# Fitting a two-helix minibinder to the flagellar hook protein FlgE

A single tyrosine stands out on this target, the only aromatic residue in a chain rich in alanine, serine and aliphatic side chains. The target is FlgE, the flagellar hook protein from Methylophaga, or possibly one domain of it. The binder was a 74-residue minibinder with two helices.

Target sequence: MSSISALQSAYQGIQNGVQRASQNSAELTKAAANGGDIISPSVALKQAELQVAVSARALEVTNDTLGTILDITV

Starting design: SLEAQERFLIRQMAKLRATIRRHERFLRDNPDASDEALASAREMVKGGRRILRILRPALRRVRRALRRRRRAAQ

Predicted complex (target, then binder):
Amino acid sequence: MSSISALQSAYQGIQNGVQRASQNSAELTKAAANGGDIISPSVALKQAELQVAVSARALEVTNDTLGTILDITV
Amino acid sequence: SLEAQERFLIRQMAKLRATIRRHERFLRDNPDASDEALASAREMVKGGRRILRILRPALRRVRRALRRRRRAAQ
């Protein structure tokens, strides 16, 4: 995997994780108000948090290895 | 581009702040919600804050690269 592909994948992972966190947060709020299932959105939010953390760490390690921040399309 | 990376990270952090505020509002407005709902909302706030702590350095690095580019162009 090239350094450019790794950086693009890391940014995609951040986007996906943040989107999932936002979606699961809205589902949790709706479920709590209507007495629905709050367990599934809570678990999914923790998974989204982990995805963002791993992706952001991958971004940091890759940029540190290169010694610079590449000008890539995101 | 570096500008696109900056805008991207700003947007992701804004989504996270909105999610955090939604759950803080839920906690404020629903003190009598079930123990599970309250615990889940608190975990959402904590998780969102952890993700922000990870994304802030990533944004700072992109902004630093933009500043270096501006200085080199003068």
């Amino acid at each position: 995997m090239s350094s450019i592909s790794a950086l693009q994948s890391a940014y995609q992972g951040i986007q996906n994780g943040v989107q999932r966190a936002s979606q699961n947060s809205a589902e949790l709020t709706k479920a709590a108000a209507n007495g629905g299932d709050i367990i599934s959105p809570s678990v999914a939010l923790k998974q989204a948090e982990l995805q963002v953390a791993v992706s952001a760490r991958a971004l940091e390690v890759t940029n540190d290895t290169l010694g610079t921040i590449l000008d890539i399309t995101v | 581009s570096l500008e696109a990376q900056e805008r991207f990270l700003i947007r992701q952090m804004a989504k996270l702040r909105a999610t955090i505020r939604r759950h803080e509002r839920f906690l404020r407005d629903n003190p009598d919600a079930s123990d599970e709902a309250l615990a889940s909302a608190r975990e959402m706030v904590k998780g969102g804050r952890r993700i922000l702590r990870i994304l802030r350095p990533a944004l700072r690095r992109v902004r630093r690269a933009l500043r270096r580019r501006r200085r080199a162009a003068q």

Every structure and binding outcome here was computed, and nothing was measured in a lab. At each step, a script made one or more mutations in the best design so far, the incumbent, and the variant was compared with it.

## Step 1: F8N/R50F/A65L

In the starting binder, F8 lay against the target's tyrosine, Y11, and its neighbor Q15. Binder R50 formed a salt bridge with target E49, and binder A65 touched target I69. For the F8N/R50F/A65L variant, predicted affinity declined sharply, and the starting design stayed.

No reliable bound structure emerged. Losing an aromatic contact, losing a charge pair or crowding I69 could each have hurt, but the three cannot be separated.

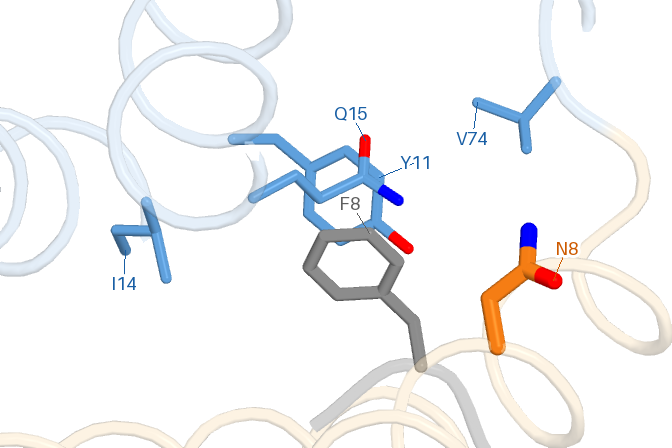
F8N near target Y11, I14, Q15 and V74, with the old side chain in gray, the new one in orange and target residues in blue. Dashes in these pictures mark polar contacts in a single prediction; the text goes by what most predictions agree on, which may be fewer bonds.

## Step 2: A37Y

A37, on the binder's second helix, only grazed target A32 and I38. Given A37Y, the binder was predicted to bind better, and the variant became the incumbent.

The tyrosine packed against target A31, A32 and I38 and hydrogen-bonded to the backbone of A31 and G36. Elsewhere, binder H23 gained contact with target L28, while the salt bridge from binder E43 to target K46 disappeared. The larger side chain probably covered a nonpolar patch that alanine could hardly reach.

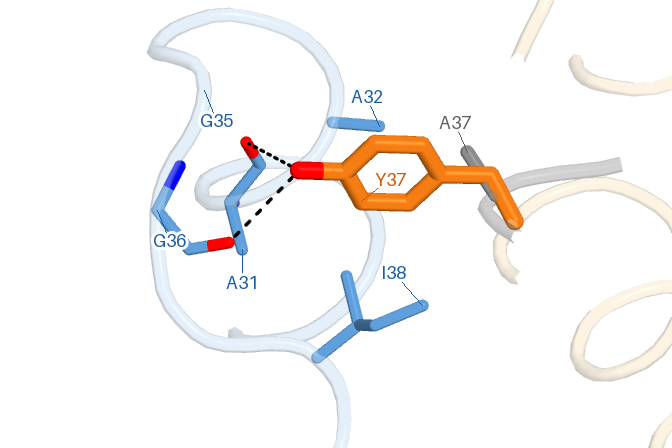
A37Y with target A31, A32, G35, G36 and I38.

## Step 3: G48L

Binder G48, also in the second helix, made only glancing contact with target E49. In the modelled complex, G48L was an affinity-enhancing change, and it was carried forward.

The leucine reached target A21. Nearby, binder F26 picked up target T29 and binder M44 picked up S25 and P41, although hydrogen bonds to target S25 and S42 were lost. Added nonpolar packing may explain the gain, as may leucine's much greater preference for a helix.

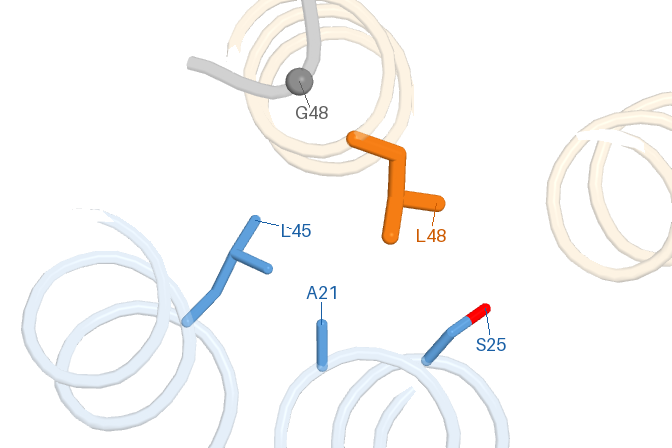
G48L with target A21, S25 and L45.

## Step 4: S40A/I51M

Binder S40 rested on target L28, and binder I51 on E49 and V52. For the S40A/I51M variant, computed affinity improved, and both mutations joined the incumbent.

A40 kept the L28 contact. M51 held both of isoleucine's partners and added target A21, L45 and A48, while binder L48 eased away from A21. A flexible methionine seems suited to this broad patch, and alanine is a natural neighbor for a leucine, but neither mutation was tested alone.

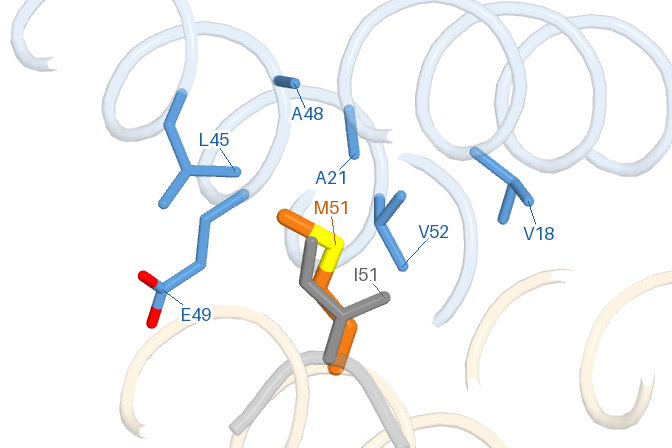
I51M with target V18, A21, L45, A48, E49 and V52.

## Step 5: K15M

K15, on the binder's first helix, leaned on target V18. With K15M, the binder was expected to bind about as well as before, so the incumbent stood.

Methionine made the same contact. The hydrocarbon stem of lysine apparently served V18 just as well, and removing the charge made little difference.

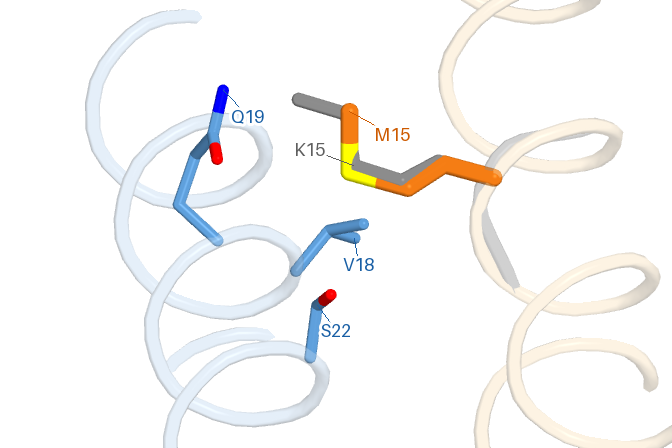
K15M with target V18, Q19 and S22.

## Step 6: Q5L/L48A

Binder Q5 hydrogen-bonded to target Y11 and the backbone of L70, and packed against Y11, I72 and V74. Binder L48 by now only brushed target A21 and L45. In the prediction, Q5L/L48A was a strongly affinity-reducing change, and it was discarded.

L5 touched only target L59, and A48 had no consistent partner. The binder's S1 and L2 also lost their backbone hydrogen bonds to target D71. Leucine cannot reproduce glutamine's hydrogen bonds, which may have loosened the target's C-terminal loop, though L48A could share the blame.

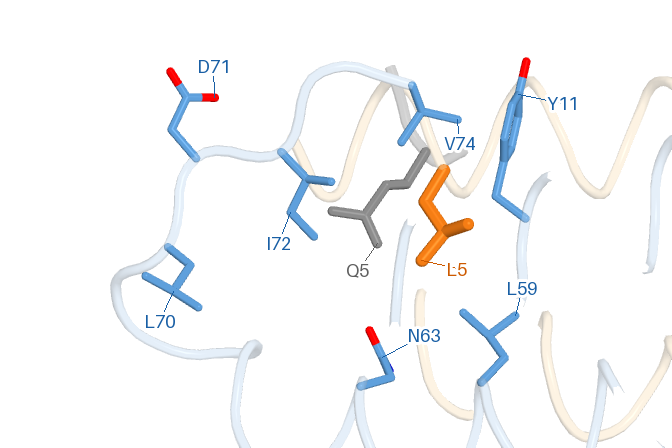
Q5L with target Y11, L59, N63, L70, D71, I72 and V74.

## Step 7: Y37L

Binder Y37 covered target A31, A32 and I38 and hydrogen-bonded to the G36 backbone. For the Y37L variant, predicted affinity held steady, and tyrosine stayed.

Leucine packed on target L28 and A32 with no hydrogen bond, and binder E36 lost touch with target I38. Since both leucine and tyrosine served here, the earlier gain over alanine probably owed more to nonpolar bulk than to the hydroxyl.

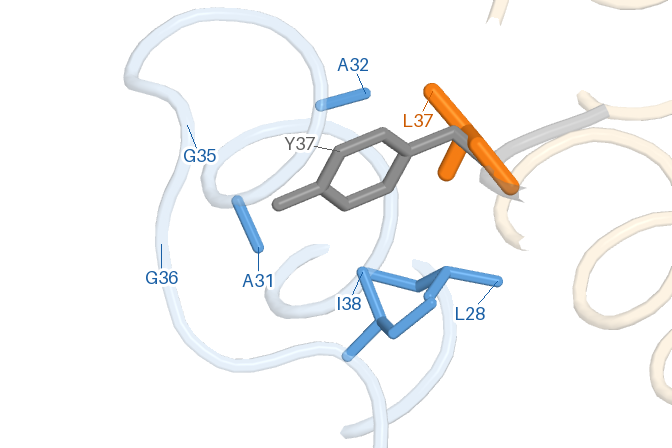
Y37L with target L28, A31, A32, G35, G36 and I38.

## Step 8: Q5Y

Binder Q5 still linked target Y11 to the loop carrying L70, I72 and V74. Given Q5Y alone, the binder was predicted to bind worse, and glutamine was retained.

The new tyrosine packed against target Y11 and L59 but made neither of glutamine's hydrogen bonds. The binder's first two residues also lost their backbone bonds to target D71 and I72. This suggests that a slender amide, able to both donate and accept hydrogen bonds, helps hold the loop in a way a bulky ring does not.

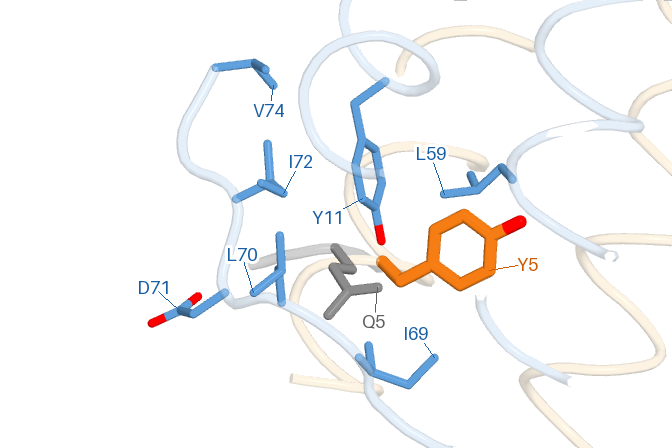
Q5Y with target Y11, L59, I69, L70, D71, I72 and V74.

## Step 9: Q5V/F8Y/F26Y

All three sites lay on the binder's first helix. Q5 bridged target Y11 and the C-terminal loop, F8 touched Y11, Q15 and V74, and F26 touched T29 and A32. For the modelled complex, Q5V/F8Y/F26Y was a heavily affinity-reducing change, and none of it was kept.

V5 retained only packing on Y11. Y8 gained a hydrogen bond to the Y11 backbone but lost Q15, and Y26 lost T29. A new salt bridge from binder R61 to target D64 did not rescue the variant. The missing glutamine is a plausible cause, given Q5Y, but the two tyrosines may have contributed.

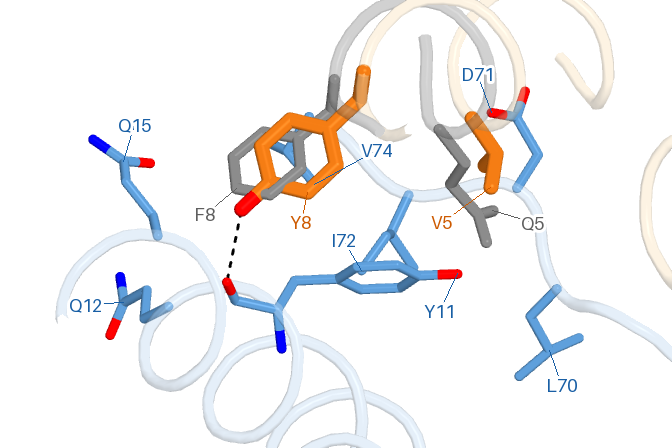
Q5V and F8Y with target Y11, Q12, Q15, L70, D71, I72 and V74.

## Step 10: F8L/M44A/A58I

Binder F8 sat against target Y11, Q15 and V74, and binder M44 against S25, L28 and L45. Binder A58 scarcely reached target L59. For the F8L/M44A/A58I variant, computed affinity improved, and this became the incumbent.

L8 kept all three of phenylalanine's partners, A44 largely withdrew from the target, and I58 spread across A56, L59 and E60. Binder K15 gained contact with target S22 and a hydrogen bond to Q19, while binder M51 lost target L45 and A48. Filling the space beside L59 is an appealing explanation, but the gain belongs to the three mutations together.

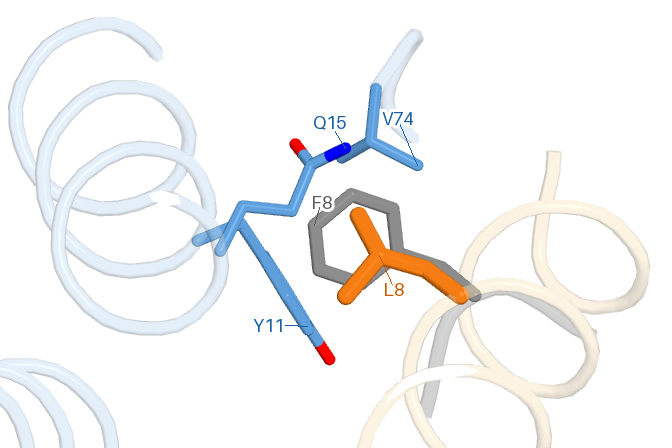
F8L with target Y11, Q15 and V74.

## Step 11: S1R/L48V/L55R

Binder S1 shared a backbone hydrogen bond with target I72. Binder L48 lightly touched target A21 and S25, and binder L55 packed against I14 and V52. With S1R/L48V/L55R, the binder was expected to bind far worse, and the incumbent remained.

The prediction gave no dependable binding arrangement. L55R is the chemical suspect, since it put a charge against two hydrophobic side chains. Valine is also a poorer helix former than leucine, however, and no mutation was isolated.

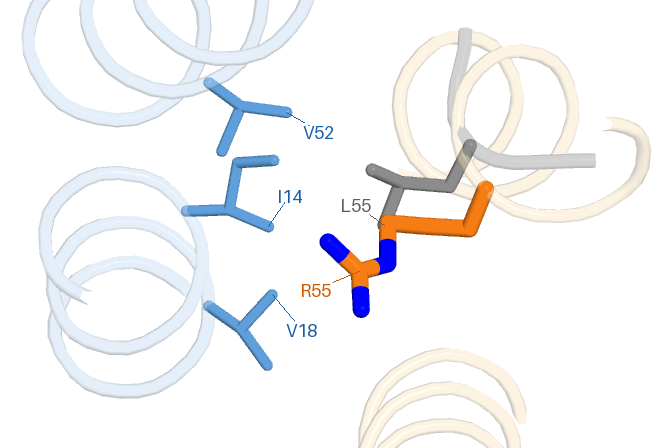
L55R with target I14, V18 and V52.

## Step 12: L16F

L16, on the binder's first helix, packed against target V18. In the computed complex, L16F was an affinity-reducing change, so leucine stayed.

Phenylalanine still touched V18, but its surroundings shifted. Binder K15 lost target Q19 and S22, and binder M51 lost A21, while binder R22 and H23 gained T29. The ring may have been too bulky, displacing its neighbors without finding a new partner of its own.

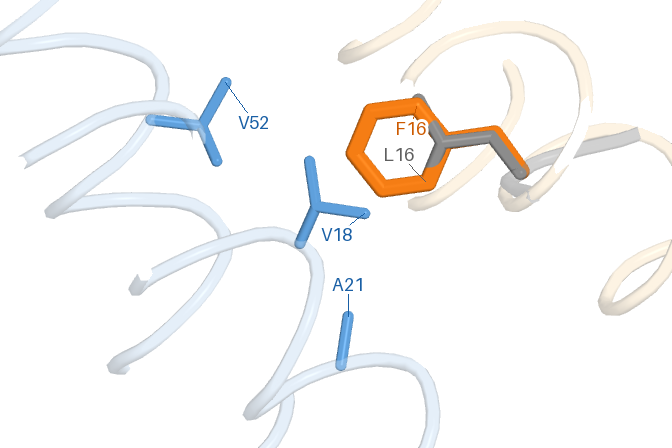
L16F with target V18, A21 and V52.

## Step 13: K15M

Binder K15 now touched target S22 as well as V18, and hydrogen-bonded to Q19. For the K15M variant in this setting, predicted affinity was essentially unchanged, and lysine was kept.

Methionine preserved both packing contacts without the hydrogen bond, and binder F26 regained target T29. As in step 5, a long side chain lying across V18 appeared to be enough.

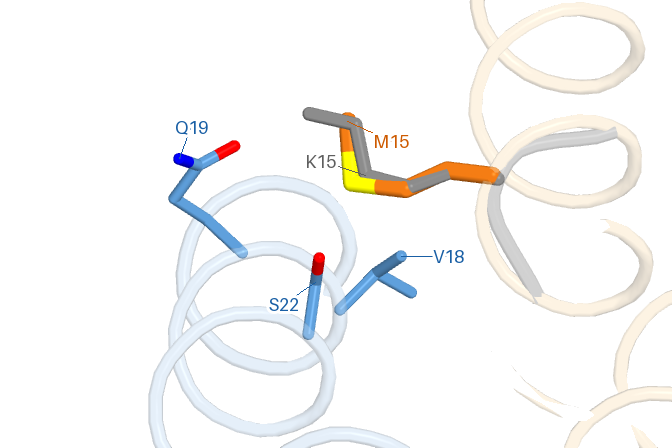
K15M with target V18, Q19 and S22.

## Step 14: V62L

V62, on the binder's second helix, was only just in contact with target Y11. Given V62L, the binder was predicted to bind no differently, and the mutation was not adopted.

Leucine reached target I69, but binder A65 lost its own contact with that residue. One contact seems simply to have replaced another.

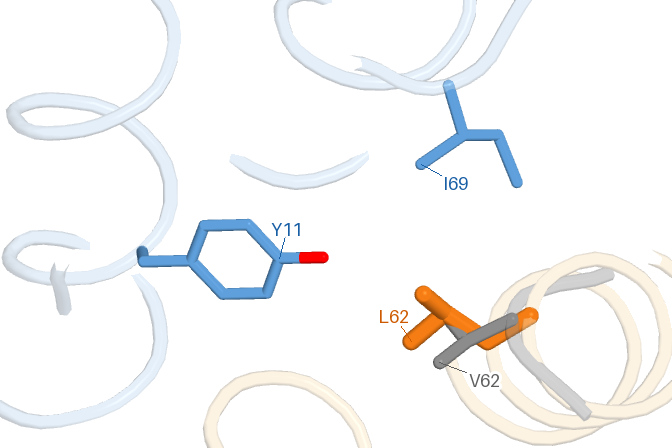
V62L with target Y11 and I69.

## Step 15: H23S

Binder H23 hydrogen-bonded to target S25 and packed against S25 and L28. In the model, H23S was an affinity-neutral change, which left the incumbent in place.

Serine kept the hydrogen bond and gave up the packing. Binder T19 and R22 formed hydrogen bonds to target S22, and binder F26 touched T29, which may have offset the loss of the ring.

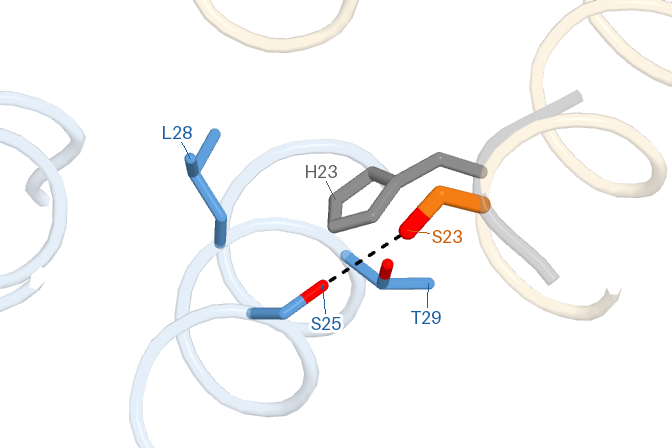
H23S with target S25, L28 and T29.

## Step 16: L2F

Binder L2 packed on target I69 and D71 and hydrogen-bonded to D71 through its backbone. For the L2F variant, computed affinity stayed about level, and leucine remained.

Phenylalanine kept these interactions and added target L70. The backbone bond needs no particular side chain, and the extra packing apparently counted for little.

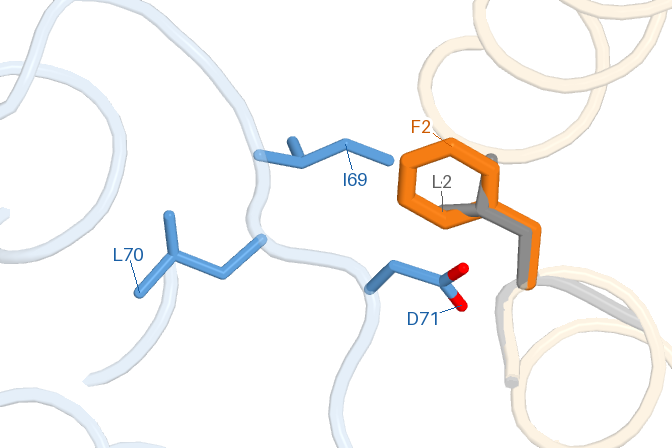
L2F with target I69, L70 and D71.

## The final design

The best design came from step 10 and carried F8L/A37Y/S40A/M44A/G48L/I51M/A58I. Its interface was modelled with confidence, and it was predicted to bind far better than the starting design.

Final design: SLEAQERLLIRQMAKLRATIRRHERFLRDNPDASDEYLAAAREAVKGLRRMLRILRPILRRVRRALRRRRRAAQ

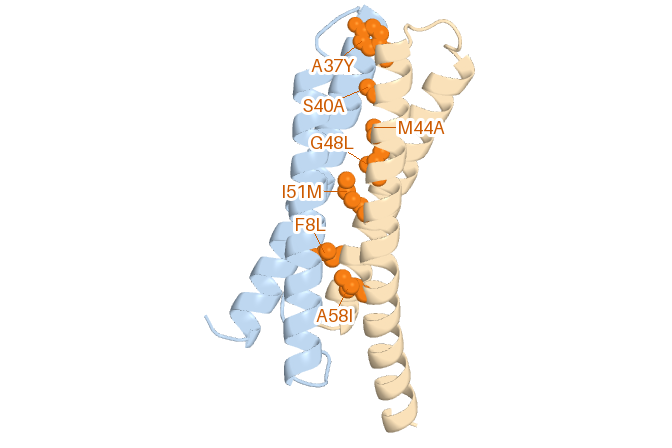
The final complex, with the target in pale blue, the binder in pale orange and side chains that differ from the start as orange spheres.

## What FlgE wants from a binder

The predictions favor a long, mostly nonpolar interface with a polar anchor at one end. That anchor is glutamine at binder position 5, linking target Y11 to the C-terminal loop, supported by backbone hydrogen bonds from the binder's first two residues. Every variant that replaced it lost predicted affinity, although only Q5Y tested it alone.

Along the helices, the models favor a sizeable hydrophobic residue at binder position 37, beside target A32, and leucine over glycine at 48. The best design also had L8 on target Y11, M51 on A21 and V52, L55 on I14 and V52, and I58 on L59, with alanines at 40 and 44. Evidence for these comes only from combined mutations. Binder positions 2, 15, 23 and 62 tolerated the alternatives tried, with no predicted gain.

The predictions argue against losing Q5 and against placing phenylalanine at 16, beside target V18. More tentatively, they warn against a charge at 55, or against giving up the nonpolar residue at 8 together with the salt bridge from binder R50 to target E49.